# Editing a nanobody against a methylated-DNA-[protein]-cysteine S-methyltransferase DNA binding domain-containing protein from Actinomycetota

Target sequence: MTPRAELVLERVRAIPPGFVRAYSDLDPGAPRFAGAVLSASDDPELPWHRVVRADGSVPKGARQRALLEAEEVPFRGDRVDMRAARIPSGADVASG

Starting nanobody, numbered sequentially along the chain: EVQLVESGGGLVQAGGSLRLSCVASGITVELYALAWYRQPPGNERDWVATIYIERTKYADSVKGRFTVSRDNAKNTLYLQMNSLEPEDTATYYCWDYFNLIWGQGTLVTVSS

The two are predicted to dock like this:
């Protein structure tokens, strides 16, 4: 497994219950690559359900929604409330 | 450079309380996604709590007993631990989701 793919998986494993990340948060230059890495993983403990599309839609449908709701991830209609639930990548606020 | 420095660990009797501190430099605790983890002796690190913006989430095992807070003026993240049990014995770590940086840890020992 490449170092780039390992970093994607590390970023997924670090997503806490109750929060989500978008595919672009896992690999900003290549969100489709991040999706492929998730699909190829055979780790039964990988929290794949905490990865959603940037618009908050859930690619795995009702199963993914149920797992997210069990973790109290907020929804607005059919979509995750990304303002409340997303931990974005690279929000670097300079410390003085 | 980003640093996280935990302190406040020690020996405490079951039922007691401790407050852990994580002093940050190179980031602002107000604006970052930060977490507490713990590593019991001989085990892997376990997630304890995460705080980001206005949301705080806790592991089921600590819910109702532990509280995360910030002091933005001191750039410090706190973990208030109440009703401690021997199972809470662990090295406690602060974690920065944005820079992927751990602190050095602070040991909490809860005796019966």
């Amino acid at each position: 497994m490449t170092p780039r793919a390992e970093l994607v998986l590390e970023r997924v494993r670090a997503i806490p219950p109750g929060f989500v990340r978008a595919y672009s948060d896992l690999d900003p230059g290549a969100p489709r690559f991040a999706g492929a890495v998730l699909s190829a993983s055979d780790d039964p403990e990988l929290p794949w359900h905490r990865v959603v599309r940037a618009d908050g839609s859930v690619p795995k449908g009702a199963r993914q929604r149920a797992l997210l709701e069990a973790e109290e991830v907020p929804f607005r209609g059919d979509r995750v409330d990304m303002r409340a639930a997303r931990i974005p990548s690279g929000a670097d606020v300079a410390s003085g | 450079e980003v640093q996280l420095v935990e302190s406040g660990g020690g020996l405490v009797q079951a039922g007691g309380s401790l407050r852990l501190s994580c002093v940050a430099s190179g980031i602002t605790v107000e604006l970052y996604a930060l977490a507490w983890y713990r590593q019991p002796p001989g085990n892997e690190r376990d997630w304890v709590a995460t705080i980001y913006i206005e949301r705080t989430k806790y592991a089921d095992s600590v819910k109702g007993r532990f509280t995360v807070s910030r002091d933005n003026a001191k750039n410090t993240l706190y973990l208030q631990m109440n009703s401690l049990e021997p199972e809470d014995t662990a090295t406690y770590y602060c974690w920065d989701y944005f820079n992927l940086i751990w602190g050095q840890g602070t040991l909490v020992t809860v005796s019966s």

All structures and binding outcomes described here are computed predictions rather than measurements.

## 1. Y52L and F98Y

The Y52L and F98Y edits together seem to hurt predicted binding relative to the template, the best design so far, which here is the starting nanobody. In CDR2, Y52 lies against target F19, I87 and P88, whereas leucine reaches only F19. In CDR3, tyrosine at 98 keeps target P88 and adds S89, G90 and V93, while binder W95 gains target A14. The smaller side chain at 52 may cost more than these additions repay, but this candidate cannot separate the edits.

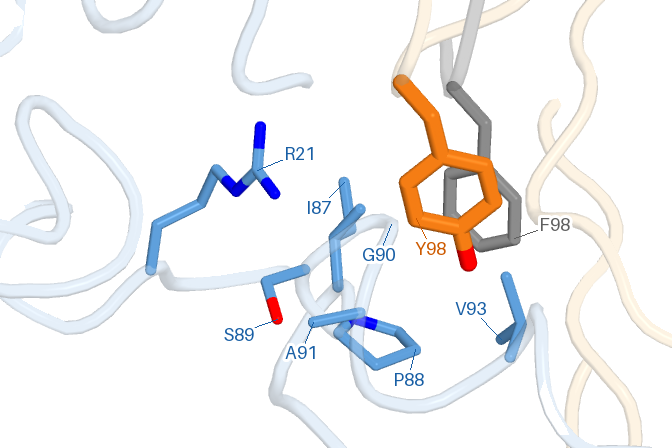
F98Y beside target P88, S89, G90 and V93, with the old side chain gray, the new one orange and target residues blue. Each close-up shows one of several predicted models, with close polar atoms joined by dashes; only those that persist from model to model count as bonds in the text.

## 2. F98D

The F98D variant is predicted to bind less strongly than the template. Aspartate touches target S89 and G90 and hydrogen-bonds to the G90 backbone, but gives up phenylalanine's contact with P88. Binder K57 also loses its hydrogen bond to the target E71 backbone. A small charged group appears a poor substitute for an aromatic ring against proline.

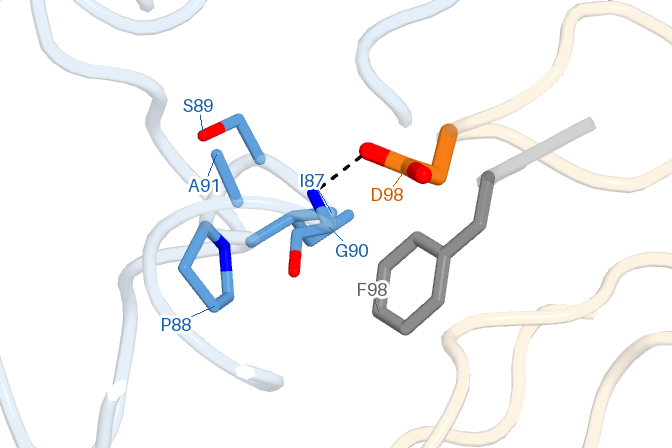
F98D beside target P88, S89 and G90.

## 3. Y97F

Carrying Y97F, the binder forms a predicted interaction weaker than the template's. The edit removes only a hydroxyl from this CDR3 residue, and both rings rest against target P16 and I87, so the contacts do not explain the loss.

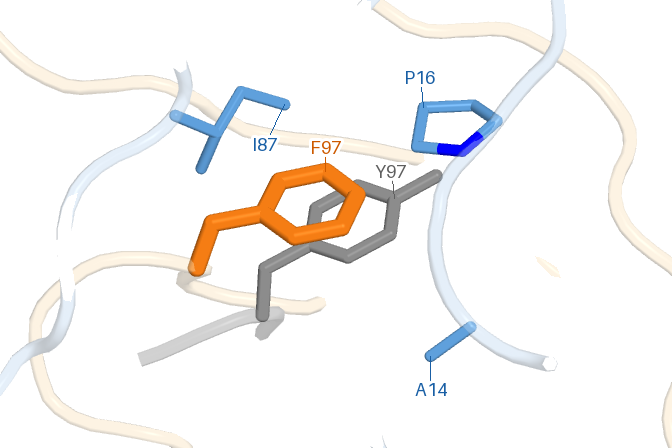
Y97F with target A14, P16 and I87.

## 4. G26K

G26K against the template is roughly a tie in predicted binding. Neither glycine nor lysine at this CDR1 position holds a lasting contact with the target, so the added charge presumably faces solvent. Binder F98 gains target G90, but the edit is not retained.

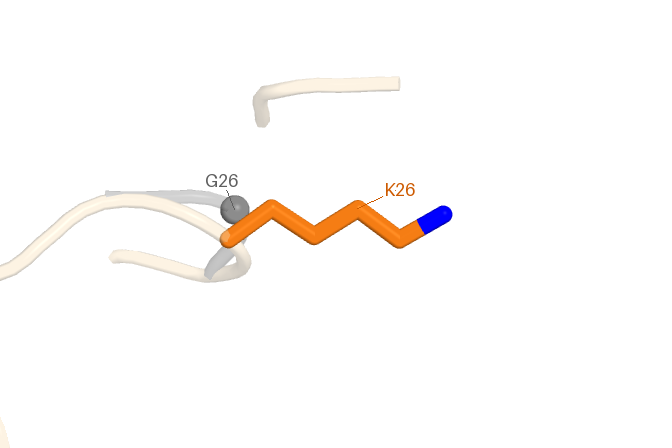
G26K, with the old binder overlaid on the new pose and no target residue near enough to draw.

## 5. R55W and K57L

Edited by R55W and K57L, the binder is expected to bind much less strongly. In the template, both CDR2 residues touch target F19. R55 also meets target P74 and A84 and hydrogen-bonds to the G18 and A84 backbones, while K57 hydrogen-bonds to the E71 backbone and forms a salt bridge with E72. Neither replacement can donate bonds in the same way, although the candidate's placement is too uncertain to assign new contacts or blame either edit.

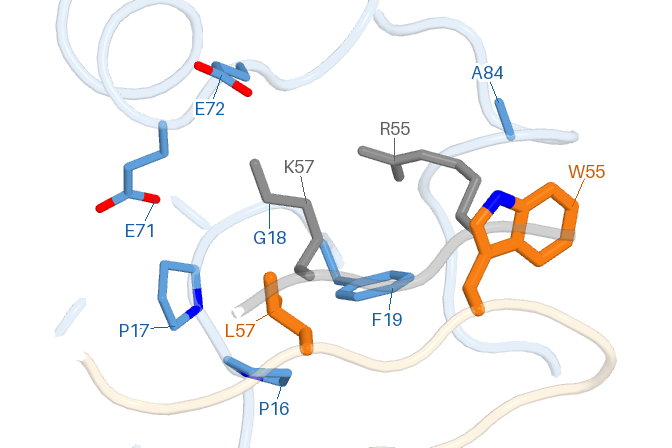
R55W and K57L near target G18, F19, E71, E72 and A84.

## 6. Y97V

The Y97V change seems to help predicted binding, and this candidate becomes the template. Valine keeps target I87, exchanges P16 for A14, and makes a hydrogen bond to target R21 through its own backbone. Binder F98 also gains target G90. A compact hydrophobic side chain may let CDR3 settle against the target more comfortably than either ring does.

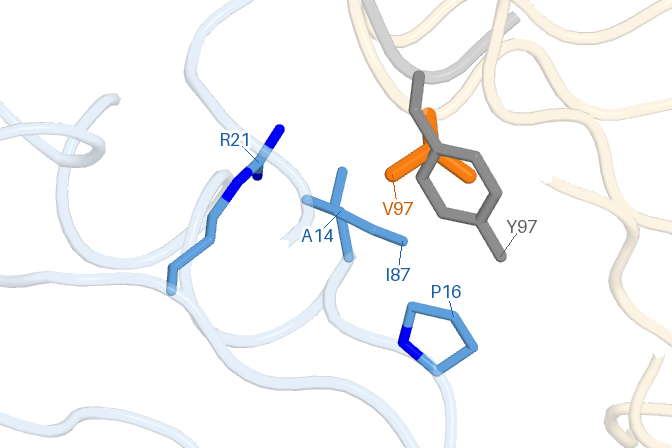
Y97V among target A14, P16, R21 and I87.

## 7. K57M

The K57M variant is predicted to bind more strongly, and it becomes the template. Lysine touches target F19 and pairs with E72, whereas methionine lies along G18, F19 and E72. The salt bridge passes to binder K63 in the framework, and binder R55 gains a hydrogen bond to the E72 backbone. A flexible, uncharged side chain may therefore suit the surface around F19 while its neighbours supply the polar bonds.

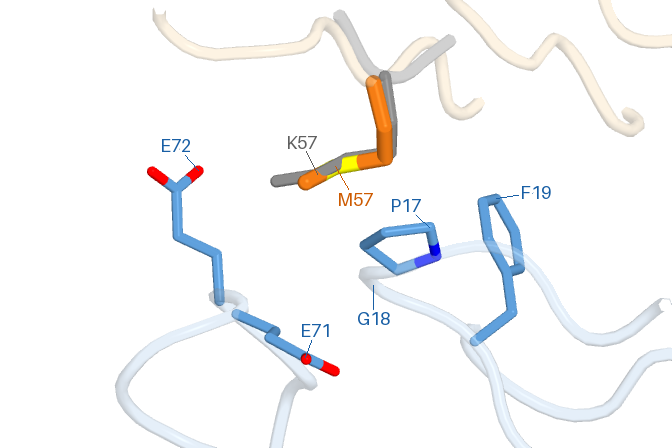
K57M beside target G18, F19 and E72.

## 8. V97Y

With V97Y, the binder's modelled interaction is weaker than the template's. The restored tyrosine meets target P16 and I87, but gives up A14 and the backbone hydrogen bond to R21. Binder K63 loses its salt bridge with target E72, and binder L100 leaves target E10. The preference for valine thus holds alongside M57, perhaps because the ring shifts the wider interface.

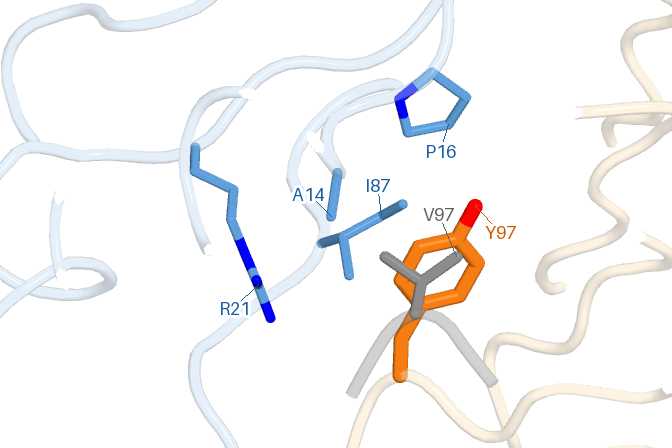
V97Y among target A14, P16, R21 and I87.

## 9. R55L

Between R55L and the template, the predicted binding advantage lies heavily with the template. Arginine hydrogen-bonds to the backbones of target G18, E72 and A84 while lying against F19, P74 and A84. Leucine retains only F19. The site appears to need arginine's reach and its guanidinium group, which is well suited to donating bonds to backbone carbonyls.

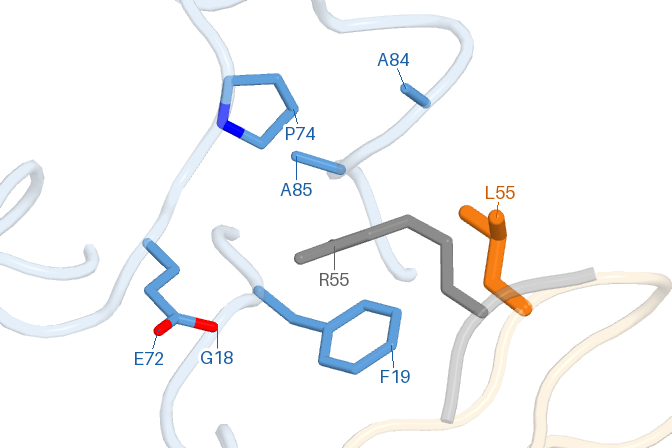
R55L with target G18, F19, E72, P74 and A84.

## 10. Y32R and L100A

If the binder carries Y32R and L100A, it is predicted to bind less strongly. In CDR1, arginine trades tyrosine's contact with target V93 for S95. In CDR3, alanine no longer reaches target E10 as leucine does. Binder V97 gains target P16, while binder Y52 loses target P88. Both edits remove nonpolar surface, and either could account for the decline.

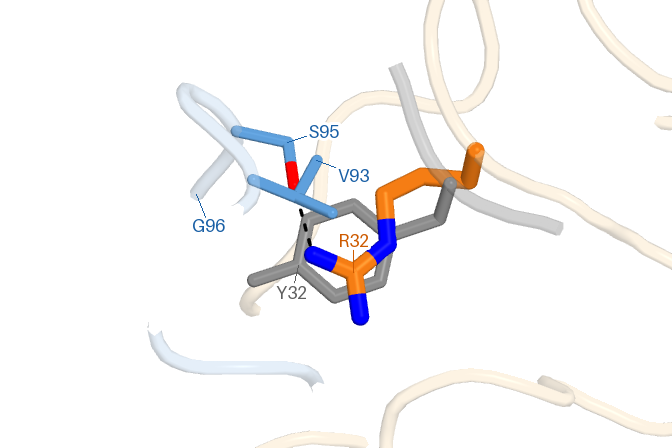
Y32R near target V93, S95 and G96.

## 11. R55Y

The R55Y change seems to hurt predicted binding severely. Tyrosine still touches target F19 and A84, but loses P74 and arginine's hydrogen bonds to the G18, E72 and A84 backbones. Binder L100 also parts from target E10. A rigid ring with a hydroxyl evidently cannot reproduce the guanidinium's spread of donors.

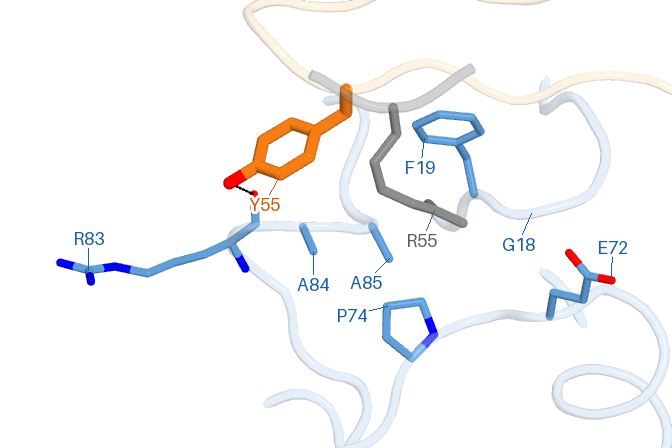
R55Y with target G18, F19, E72, P74 and A84.

## 12. L100K

The L100K variant is expected to bind far less strongly. Lysine keeps leucine's contact with helical E10 of the target and adds a salt bridge to it, so the contacts alone do not explain the loss. Leucine may serve as a nonpolar cover for the helix, where a charged group would pay for shedding water.

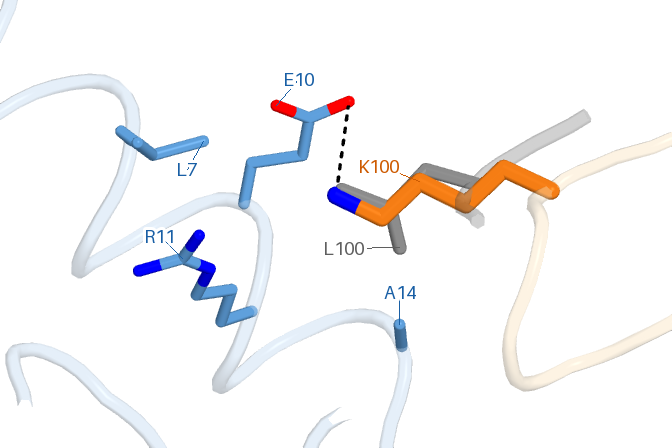
L100K beside target L7, E10, R11 and A14.

## 13. Y32H and T56I

Carrying Y32H and T56I, the binder forms a stronger predicted interaction than the template and takes its place. Histidine keeps tyrosine's contact with target V93, adds A94 and hydrogen-bonds to the V93 backbone, while binder T28 gains a bond to the target G96 backbone. Position 56 in CDR2 has no persistent target contact before or after.

The gain comes despite binder Y52 leaving target F19, binder V97 leaving target I87, and binder R55 losing its bond to the target A84 backbone. The new contacts point toward histidine, but a contribution from I56 cannot be excluded.

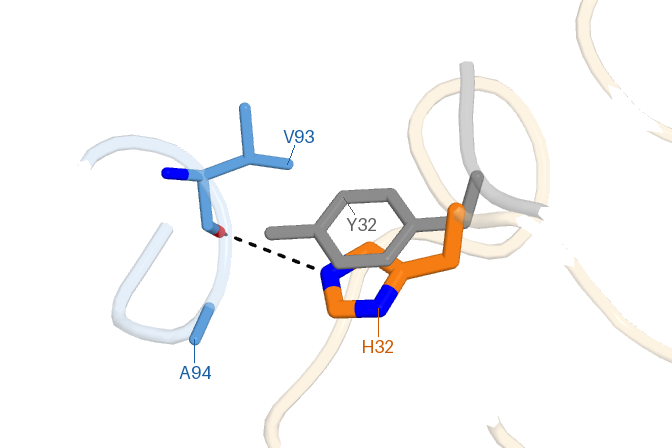
Y32H beside target V93 and A94.

## 14. L100S

In predicted binding, L100S against the template gives a large advantage to the template. Serine loses leucine's contact with target E10. Binder Y52 regains target F19, binder R55 regains its bond to target A84, and binder D60 moves away from the like charge of target E72, yet these changes do not compensate. As with lysine, the loss of hydrophobic bulk is a plausible cause.

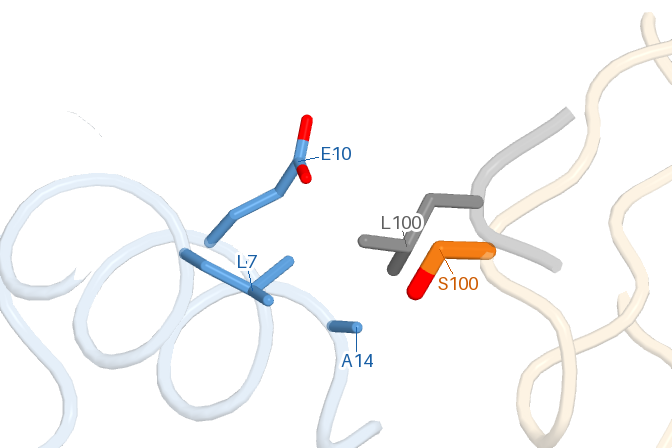
L100S near target L7, E10 and A14.

## 15. H32Y and F98W

With H32Y and F98W, the binder is expected to bind less strongly. Tyrosine only grazes target V93, giving up histidine's backbone bond and its contact with A94, and binder T28 loses its bond to target G96. Tryptophan keeps phenylalanine's contacts with target I87, P88, G90 and V93, adds S89 and hydrogen-bonds to the P88 backbone. The loss may originate in CDR1, but tryptophan's own effect remains unresolved.

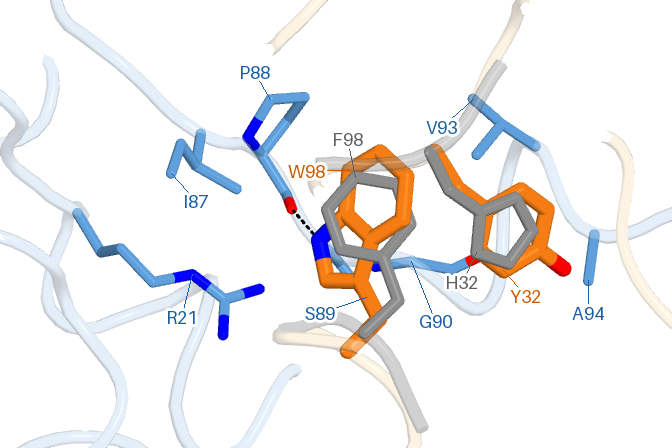
F98W and H32Y beside target I87, P88, S89, G90, V93 and A94.

## 16. H32F

The H32F change seems to hurt predicted binding. Phenylalanine still touches target V93, but loses A94 and cannot hydrogen-bond to the V93 backbone. Binder T28 again loses target G96, although binder V97 recovers target I87 and its backbone bond to R21. This single edit suggests that histidine offers more than an aromatic surface, with its small polar ring helping to hold the target's C-terminal stretch.

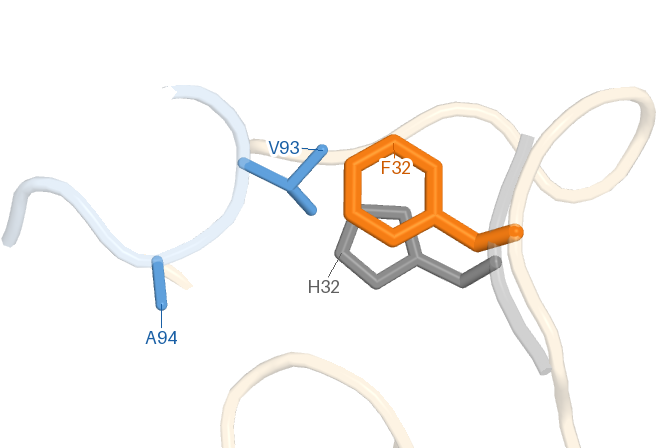
H32F beside target V93 and A94.

## 17. Y52I and R55Q

The variant with Y52I and R55Q is predicted to bind far less strongly. In the template, Y52 covers target I87 and P88, while R55 touches F19 and P74 and bonds to the G18 and E72 backbones. Isoleucine lacks the ring, and glutamine is shorter than arginine and uncharged. No reliable binding arrangement emerges, so the new contacts and each edit's share are unknown.

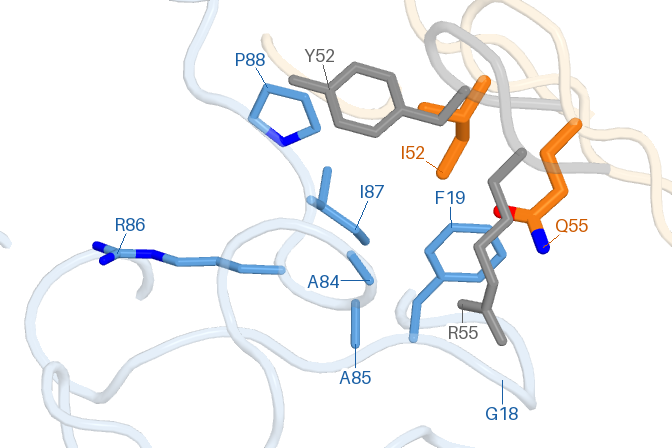
R55Q and Y52I near target G18, F19, I87 and P88.

## 18. Y52L

Carrying Y52L alone, the binder forms a much weaker modelled interaction than the template. Leucine keeps target P88 and picks up F19, but loses I87. Binder F98 also exchanges target I87 for S89, and binder T28 loses target G96, while binder D60 moves clear of target E72. Tyrosine's broad ring may steady the I87–P88 segment for neighbouring binder residues, a reading consistent with the first candidate.

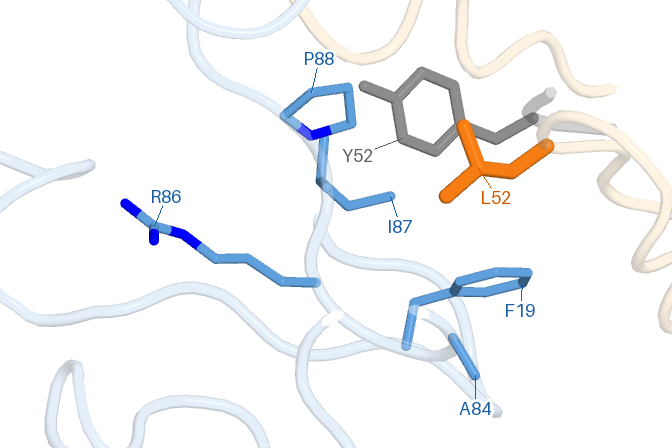
Y52L with target F19, I87 and P88.

## 19. R55Y

R55Y against the present template leaves the predicted binding advantage with the template. Tyrosine touches target F19, R83 and A84, but loses P74 and the bonds to the G18 and E72 backbones, and binder M57 parts from target E72. The penalty is smaller than on the earlier template, yet ring contacts again appear unable to replace arginine's hydrogen bonds.

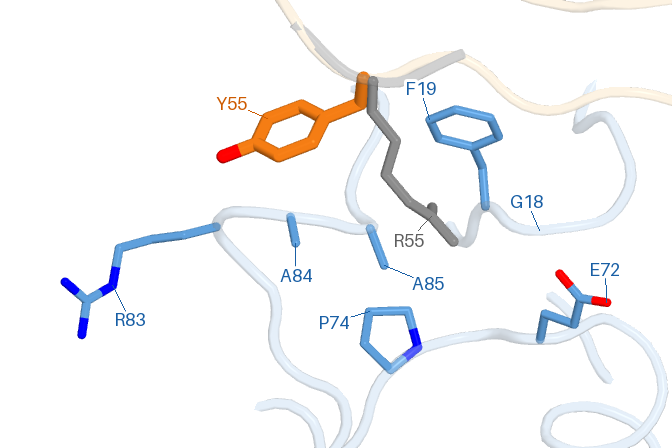
R55Y with target G18, F19, E72, R83 and A84.

## The final design and the target's preferences

The best design is candidate 13, which carries Y32H, T56I, K57M and Y97V. It is predicted to bind far better than the starting nanobody, and its interface is modelled with confidence.

Final sequence: EVQLVESGGGLVQAGGSLRLSCVASGITVELHALAWYRQPPGNERDWVATIYIERIMYADSVKGRFTVSRDNAKNTLYLQMNSLEPEDTATYYCWDVFNLIWGQGTLVTVSS

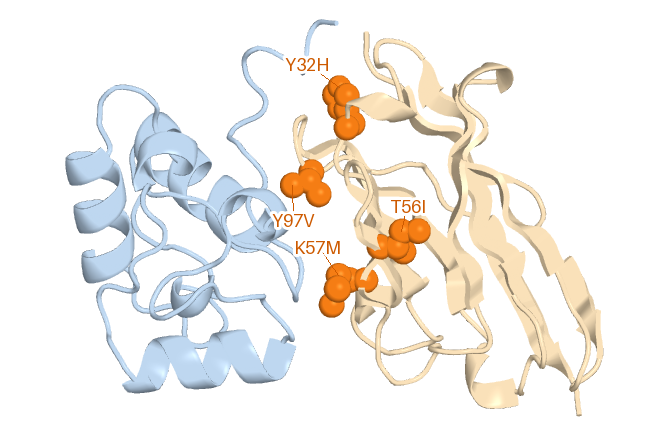
The final complex, with the target pale blue, the binder pale orange and side chains that differ from the start as orange spheres.

The predictions favor a binder that covers the target's nonpolar loop surfaces and hydrogen-bonds to their exposed backbone. In CDR2, they favor arginine at 55 for the target G18 and E72 backbones, tyrosine at 52 over target I87 and P88, and methionine at 57 along target F19, with binder K63 balancing target E72. Binder W47 and T50 meet the target around P16 and binder A33 meets target I87, though these positions are untested.

In CDR3, the favored residues are compact valine at 97 near target A14, phenylalanine at 98 across the target's I87–V93 loop, and hydrophobic leucine at 100 against the helix at E10. In CDR1, histidine at 32 suits the target V93 backbone. Positions 26 and 56 hold no steady contact.

The predictions argue against replacing R55, shrinking Y52, placing a ring at 97 or aspartate at 98, swapping H32 for phenylalanine, and making position 100 polar, even when that creates a salt bridge.